Substitutions in a minibinder against a MEKHLA domain

The target is a bacterial MEKHLA domain-containing protein.

Target sequence: MNLASFPWLEAEIIRHSLRLIKSYQHWTGKPLTGDAPSPAEIAHDLFHASFVLLSHGTETDPVLNYGNQPALDLWETTWPELTAMPSRLTAEPHERQSRTQLLHQAAQQHYIQNYQGIRISTTGRRFRISNAEIWDIWDEQEQKCGQAAKFSHWEWL

Starting binder: SNEEKIRSLPRDLEQAFRELPEIKQAMKRNPGDREKMAELGRQRRENTEKIEDLVAEIQRRAAQ

A model of the two together, with the target as the first chain:
Amino acid sequence: MNLASFPWLEAEIIRHSLRLIKSYQHWTGKPLTGDAPSPAEIAHDLFHASFVLLSHGTETDPVLNYGNQPALDLWETTWPELTAMPSRLTAEPHERQSRTQLLHQAAQQHYIQNYQGIRISTTGRRFRISNAEIWDIWDEQEQKCGQAAKFSHWEWL
Amino acid sequence: SNEEKIRSLPRDLEQAFRELPEIKQAMKRNPGDREKMAELGRQRRENTEKIEDLVAEIQRRAAQ
């Protein structure tokens, strides 16, 4: 069975999808997705959303732990490759210090919006993102377990 | 066969998800028709149950 087309089916990824949505609702008061009746449908809808969504964990030099289909398409990569990648590699070296400072600010505020920056795909193509939102991901005990970013607009440079 | 069922799981799941917008669209076309809306509601619940069953089966197979 080829599950590469369905990374969102893993039980851990379904749980993570619920955390992303609940945390986004908590910090913003807005729904991240529509009203699907089951966790699997929620995870499916998030994976196929019209916006780009990424997240990483809380370890030092965090590794990406989620990217929906638009994220995989934009970074020109696959789920196994993306989820093995340090999140700092989504930005070119010149942009990494600025990105690090922003993520530290986002962690202190728990939610920021209107972020703009330059990122680079795994094949070396550069693009500008705009109106990005960044929020803290809470687990079921309301402990921070990661940080997420979402944006709907970008352009190749 | 059991192997054929396992091979069809991804396609069956994709098909179940493709049916969902069709049910929702039919609900939009039949406002006020109580019998049709009740039938569509049953179809939606059956579709959700099918999705849950397929996902659970895929997860069980992946754990083996």
């Amino acid at each position: 069975m080829n599950l590469a087309s369905f990374p969102w089916l893993e039980a851990e990824i379904i749980r993570h999808s619920l955390r992303l949505i609940k945390s986004y609702q908590h910090w913003t008061g807005k729904p991240l997705t529509g009203d699907a009746p089951s966790p699997a449908e929620i995870a499916h809808d998030l994976f196929h959303a019209s916006f780009v969504l990424l997240s990483h964990g809380t370890e030092t030099d965090p590794v990406l732990n989620y990217g929906n289909q638009p994220a995989l398409d934009l970074w020109e990569t696959t789920w196994p490759e993306l989820t093995a990648m340090p999140s700092r590699l989504t930005a070119e070296p010149h942009e990494r210090q600025s990105r690090t400072q922003l993520l530290h600010q986002a962690a202190q505020q728990h939610y920021i919006q209107n972020y703009q920056g330059i990122r680079i795909s795994t094949t070396g193509r550069r693009f500008r993102i705009s109106n990005a939102e960044i929020w803290d991901i809470w687990d079921e005990q309301e402990q921070k377990c990661g940080q997420a970013a979402k944006f709907s607009h970008w352009e190749w440079l | 066969s059991n192997e054929e069922k396992i091979r069809s799981l991804p396609r069956d799941l994709e098909q179940a998800f493709r049916e969902l917008p069709e049910i929702k669209q039919a609900m939009k076309r039949n406002p006020g028709d109580r019998e049709k809306m009740a039938e569509l509601g049953r179809q939606r619940r059956e579709n959700t149950e099918k999705i849950e069953d397929l996902v659970a089966e895929i997860q069980r197979r992946a754990a083996q």

All structures and binding outcomes here are computed predictions, and none has been measured in an experiment.

We begin on the binder's second helix, where I51 rests against target E41 and E52 against target S38. Does I51→L/E52→L push affinity up or down? Far down, by prediction, so the starting design remains the current lead. No reliable bound arrangement emerges. Altered shape at 51 or a lost polar group at 52 could be responsible.

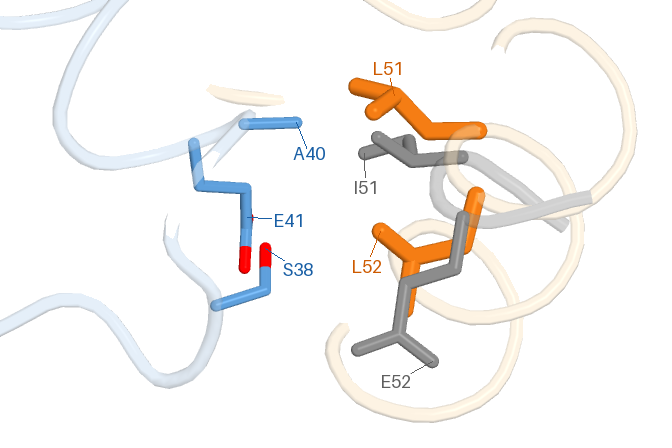
E52→L and I51→L near target S38, A40 and E41, with old side chains gray, new ones orange and target residues blue. The close-ups each come from a single predicted structure, whose polar contacts are dashed; some don't hold up in repeat predictions, and the text doesn't count them.

Binder E14 lies against target F6, while A62 grazes target L3. What would you expect E14→D/A62→K to do to binding? Probably weaken it, and the pair is dropped. K62 reaches target L3 and forms a salt bridge with target E10, but the shorter D14 nearly loses F6, which may outweigh that gain.

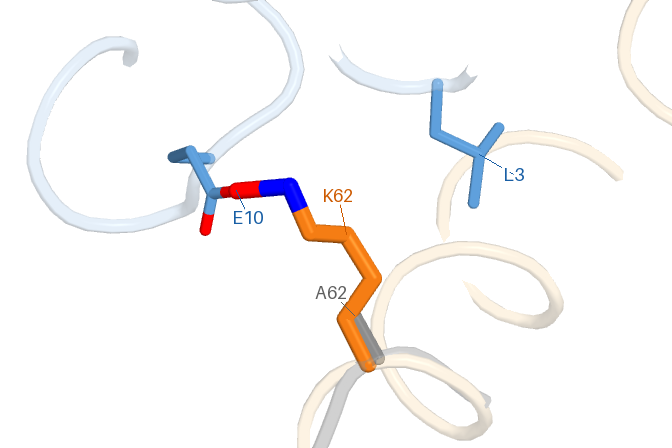
A62→K near target L3 and E10.

Binder I6 brushes target M1, and I58 touches target M1 and L9. Does the I6→M/I58→F variant bind better or worse? Better, the model predicts, and it becomes the current lead. M6 has no steady partner, while F58 meets target L3, F6, L9 and E10. Binder F17 gains target L9 and binder L20 gains target E41, though binder L13 loses target W8. Broader packing may help, but neither substitution can be credited alone.

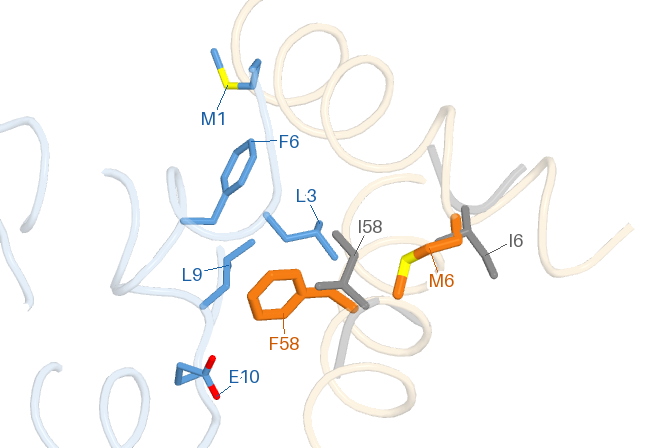
I58→F and I6→M near target M1, L3, F6, L9 and E10.

Binder L9 now touches target L3, and R44 leans on target P37. Should we prioritize L9→V/R44→K? No, predicted binding falls sharply. The model cannot place this binder with confidence. Both substitutions keep their chemical class, so reach or shape may matter here.

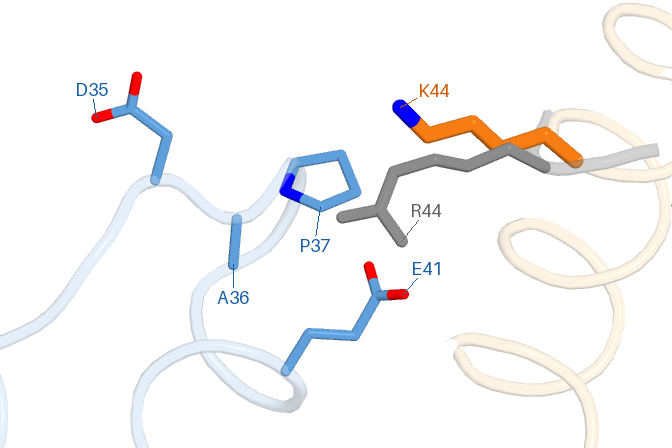
R44→K near target D35, A36, P37 and E41.

Binder E52 only skims target S38, while V55 sits against target L9 and A40. Does E52→I/V55→A loosen the binder's hold? Yes, the modelled hold is much reduced, and we keep the current lead. The complex is left uncertain. Alanine may underfill the nonpolar contact, and isoleucine offers no hydrogen bond to the serine.

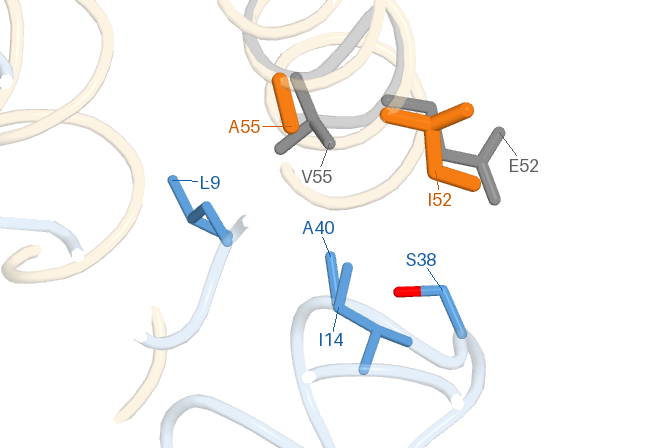
V55→A and E52→I, laid onto the earlier design's pose, near target L9, I14, S38 and A40.

On the first helix, binder L9 contacts target L3, and P10 contacts target M1, N2 and L3. Which way does L9→I/P10→A move affinity? Down, in the prediction, so it is set aside. I9 finds no steady partner. A10 meets target F6, but binder L13 and F58 lose that ring, and binder F17 loses target L9. Thinner nonpolar packing is a plausible cause.

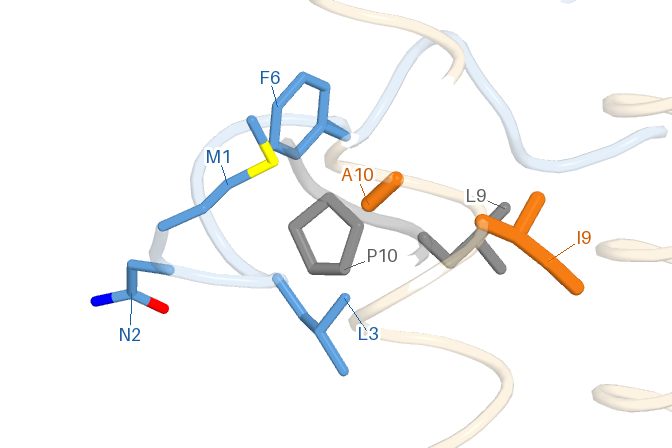
P10→A and L9→I near target M1, N2, L3 and F6.

Return to binder I51, against target E41, and V55, against target L9 and A40. What, if anything, should I51→L/V55→L do to binding? Probably weaken it greatly, and it goes no further. No dependable placement is found. Both rounds containing I51→L fare badly, hinting that isoleucine's shape matters, though neither isolates it.

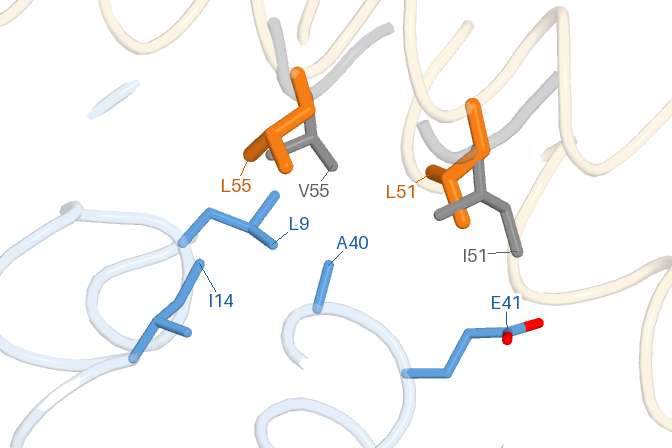
V55→L and I51→L near target L9, I14, A40 and E41.

Binder Q59 hydrogen-bonds to the backbone of target L9 and touches target A11. Would Q59→W bind better or worse than the current lead? Far worse, as computed, so glutamine stays. There is no trustworthy complex to inspect, but the bulky ring probably cannot reproduce the amide's hydrogen bond in that space.

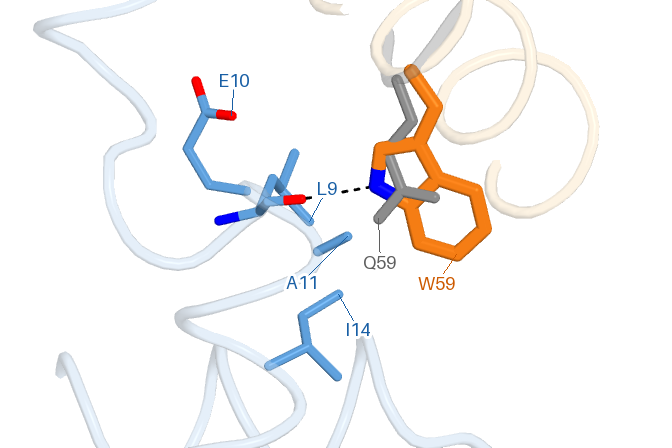
Q59→W near target L9, E10, A11 and I14.

Binder P10 still lies along target M1, N2 and L3. Does P10→L deserve priority? Yes, predicted binding rises, and this becomes the current lead. L10 touches target M1 and F6. Binder E3 hydrogen-bonds to the backbone of target M1, binder R7 touches that methionine, and binder E52 hydrogen-bonds to target S38. Meanwhile binder L13 and F58 lose target F6, and binder F17 loses target L9. A larger, more flexible nonpolar residue may let the binder settle more favorably.

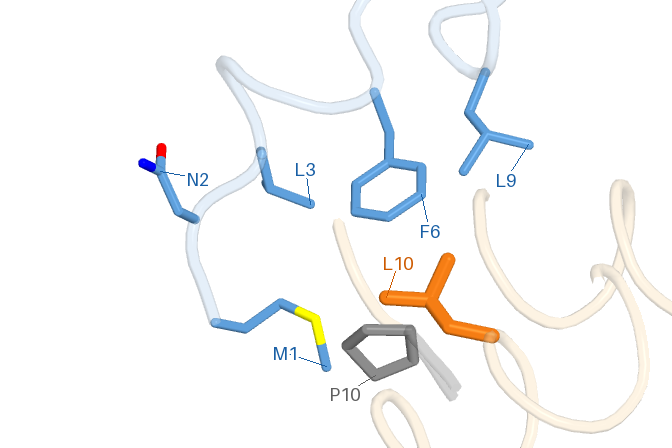
P10→L near target M1, N2, L3, F6 and L9.

Binder E3 now engages target M1, and L13 nestles against target W8 and L9. Does E3→N/L13→F reduce the hold? Yes, severely in the model, and the pair is discarded. The binder's position becomes unclear. Phenylalanine might crowd W8, although the substitution at 3 could also contribute.

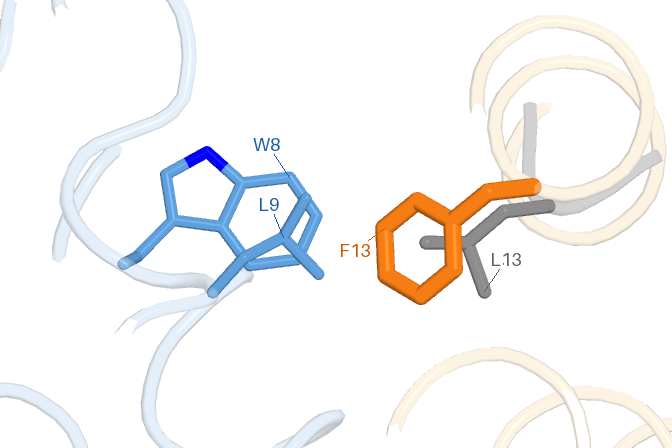
L13→F near target W8 and L9.

Binder M6 scarcely reaches target M1, while L10 contacts target M1 and F6. Does M6→V/L10→K send affinity up or down? Predicted affinity goes down, so the current lead stands. V6 touches M1, and K10 keeps F6 while hydrogen-bonding to the backbone of target N2. Binder T48 and F58 gain packing on target E41 and F6, respectively. However, the contacts that binder E3, R7 and E52 gained with leucine disappear, perhaps at greater cost.

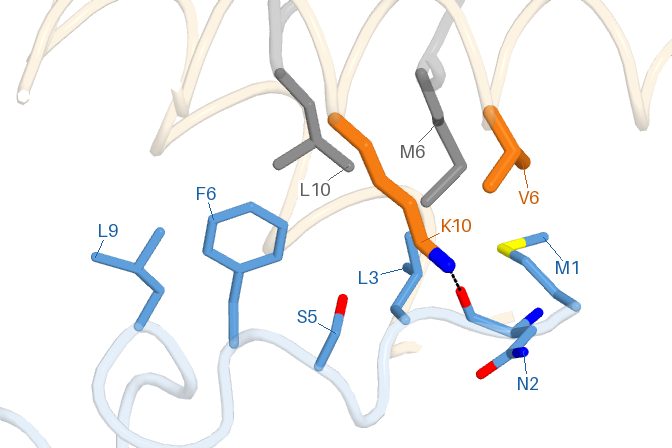
L10→K and M6→V near target M1, N2, L3 and F6.

Binder L13 meets target W8 and L9, and E52 hydrogen-bonds to target S38 and the backbone of target A40. What do you expect from L13→G/E52→K? Probably much weaker binding, and neither is kept. No convincing complex forms in the model. Glycine removes a packing side chain and may destabilize the helix, while lysine cannot accept hydrogen bonds as glutamate does.

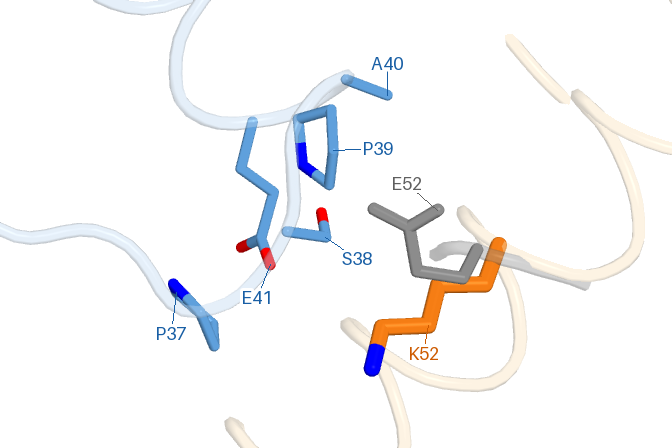
E52→K near target P37, S38, P39, A40 and E41.

Binder F17 sits among target W8, E41 and H44, and Q59 still engages target A11 and the backbone of target L9. Is F17→Y/Q59→I a better or worse binder? Much worse, by prediction, so we leave it behind. Its placement is unresolved. Isoleucine cannot make glutamine's hydrogen bond, which could be explanation enough, so tyrosine's own effect remains unknown.

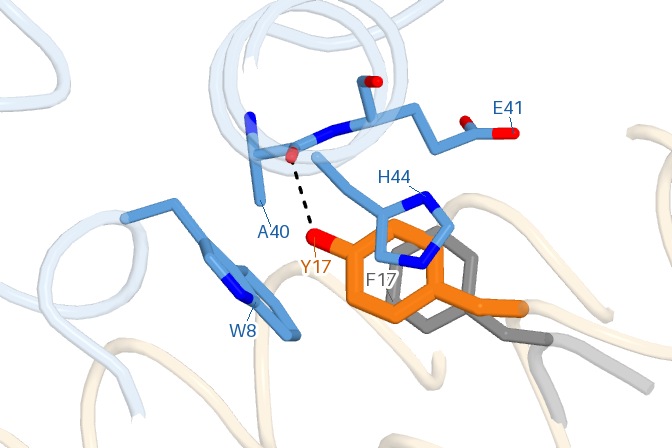
F17→Y near target W8, A40, E41 and H44.

Binder N47 has no lasting target contact, and F58 touches target L3 and L9. Should N47→A/F58→I be a priority? Yes, computed binding rises, giving a new current lead. A47 also lacks a partner, and the restored I58 touches the same residues as the ring did. Binder E3 loses its hydrogen bond to target M1, and binder L10 loses its packing there. These contacts do not explain the gain, though alanine's preference for helices might contribute.

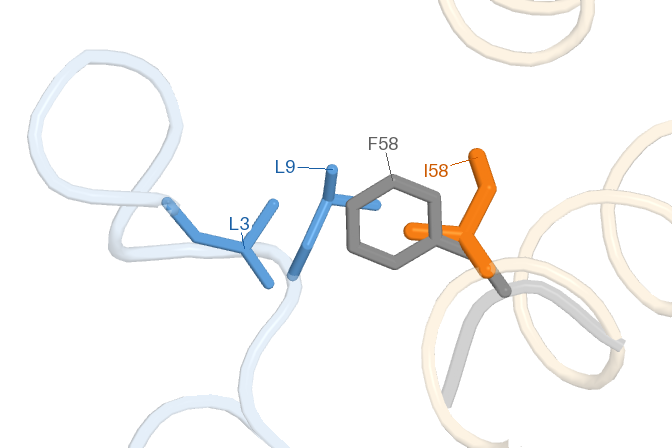
F58→I near target L3 and L9.

Binder R7 now has no steady partner, while L13 remains against target W8 and L9. Does R7→A/L13→V weaken the hold? No, the predicted hold is about the same, and the current lead is retained. A7 grazes target M1, and V13 keeps only L9. Binder L10 gains target M1, N2 and L3, perhaps compensating as binder M6 loses M1 and binder E52 loses its hydrogen bonds.

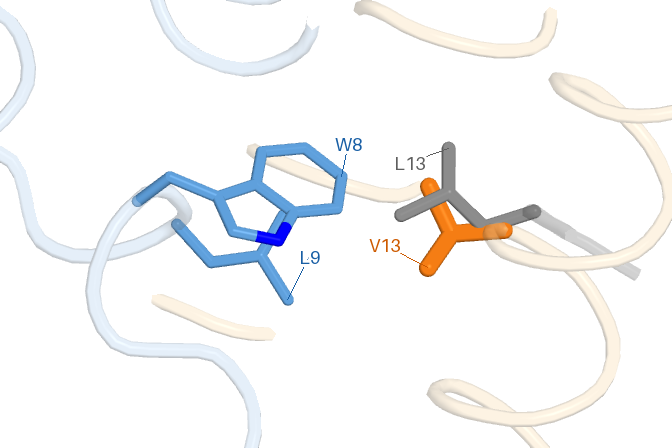
L13→V near target W8 and L9.

Binder L20 lightly touches target E41, and E52 bonds to target S38 and the backbone of target A40. Does L20→R/E52→D move affinity up or down? Up, the model says, and both are carried forward. R20 forms salt bridges with target E41 and D45, while D52 keeps the bond to S38. Binder T48 gains packing against target P37 and E41, and binder Q59 loses target A11. Pairing a positive charge with the acidic patch is a likely benefit, though this round does not isolate it.

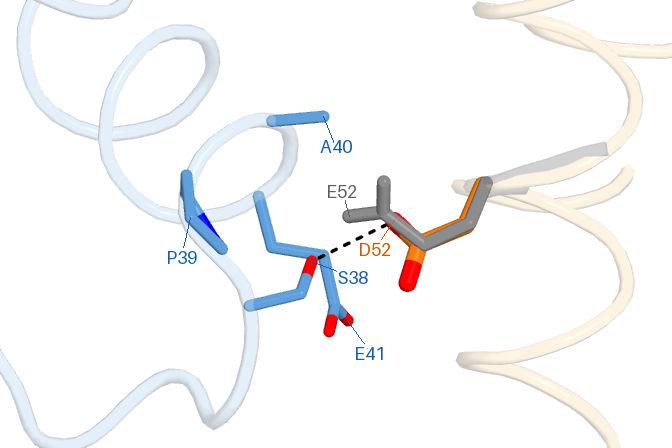
E52→D near target S38, P39, A40 and E41.

Binder T48 touches target P37 and hydrogen-bonds to target E41, while I58 rests on target L3. What would T48→N/I58→R do to binding? Probably weaken it a great deal, so it is rejected. The model settles on no reliable arrangement. Arginine may suit the nonpolar contact poorly, and asparagine may not match threonine's fit.

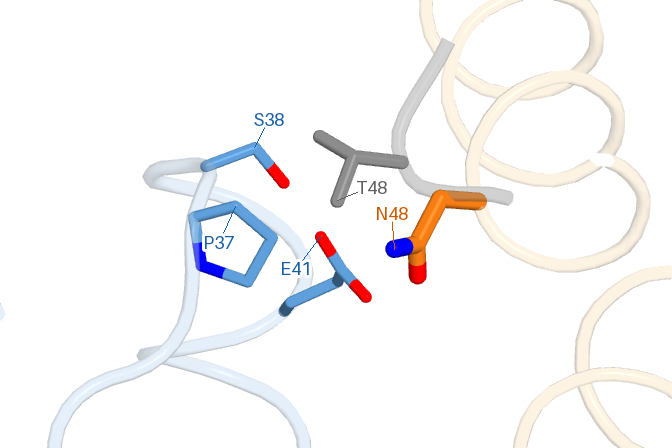
T48→N near target P37, S38 and E41.

The best design overall carries I6→M/P10→L/L20→R/N47→A/E52→D. It is predicted to bind far better than the start, with a confidently modelled interface.

Final binder: SNEEKMRSLLRDLEQAFRERPEIKQAMKRNPGDREKMAELGRQRREATEKIDDLVAEIQRRAAQ

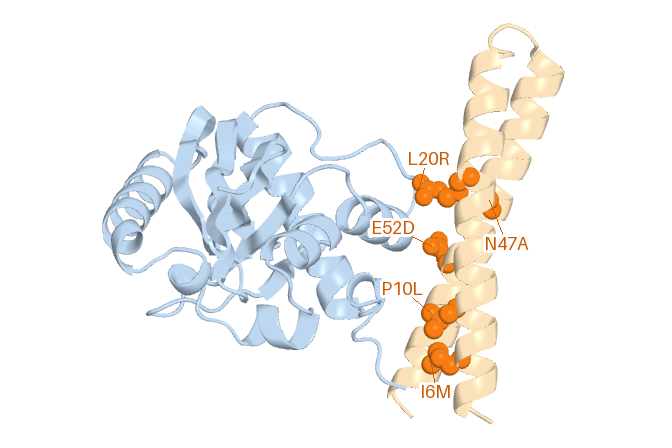
The final complex, with the target pale blue, the binder pale orange and side chains that differ from the start as orange spheres.

What, then, does this target want? The predictions favor nonpolar side chains against its N-terminal region: binder M6 on target M1, L10 on target F6, L13 on target W8 and L9, V55 on target L9 and A40, and I58 on target L3. Leucine at binder position 10 is the only gain shown by a lone substitution. Nearby, the binder's aromatic F17 meets target W8, E41 and H44, and binder I51 also lies against E41.

For the polar contacts, the predictions favor a positive binder R20 facing target E41 and D45, T48 bonding to target E41, an acidic residue at 52 for target S38, and Q59 for the backbone of target L9. They argue directly against tryptophan at binder position 59. More tentatively, since these substitutions came in pairs, they disfavor positive charge at binder positions 10, 52 or 58, nonpolar residues at 52 or 59, glycine or phenylalanine at 13, and reshaping binder L9, T48, I51 or V55.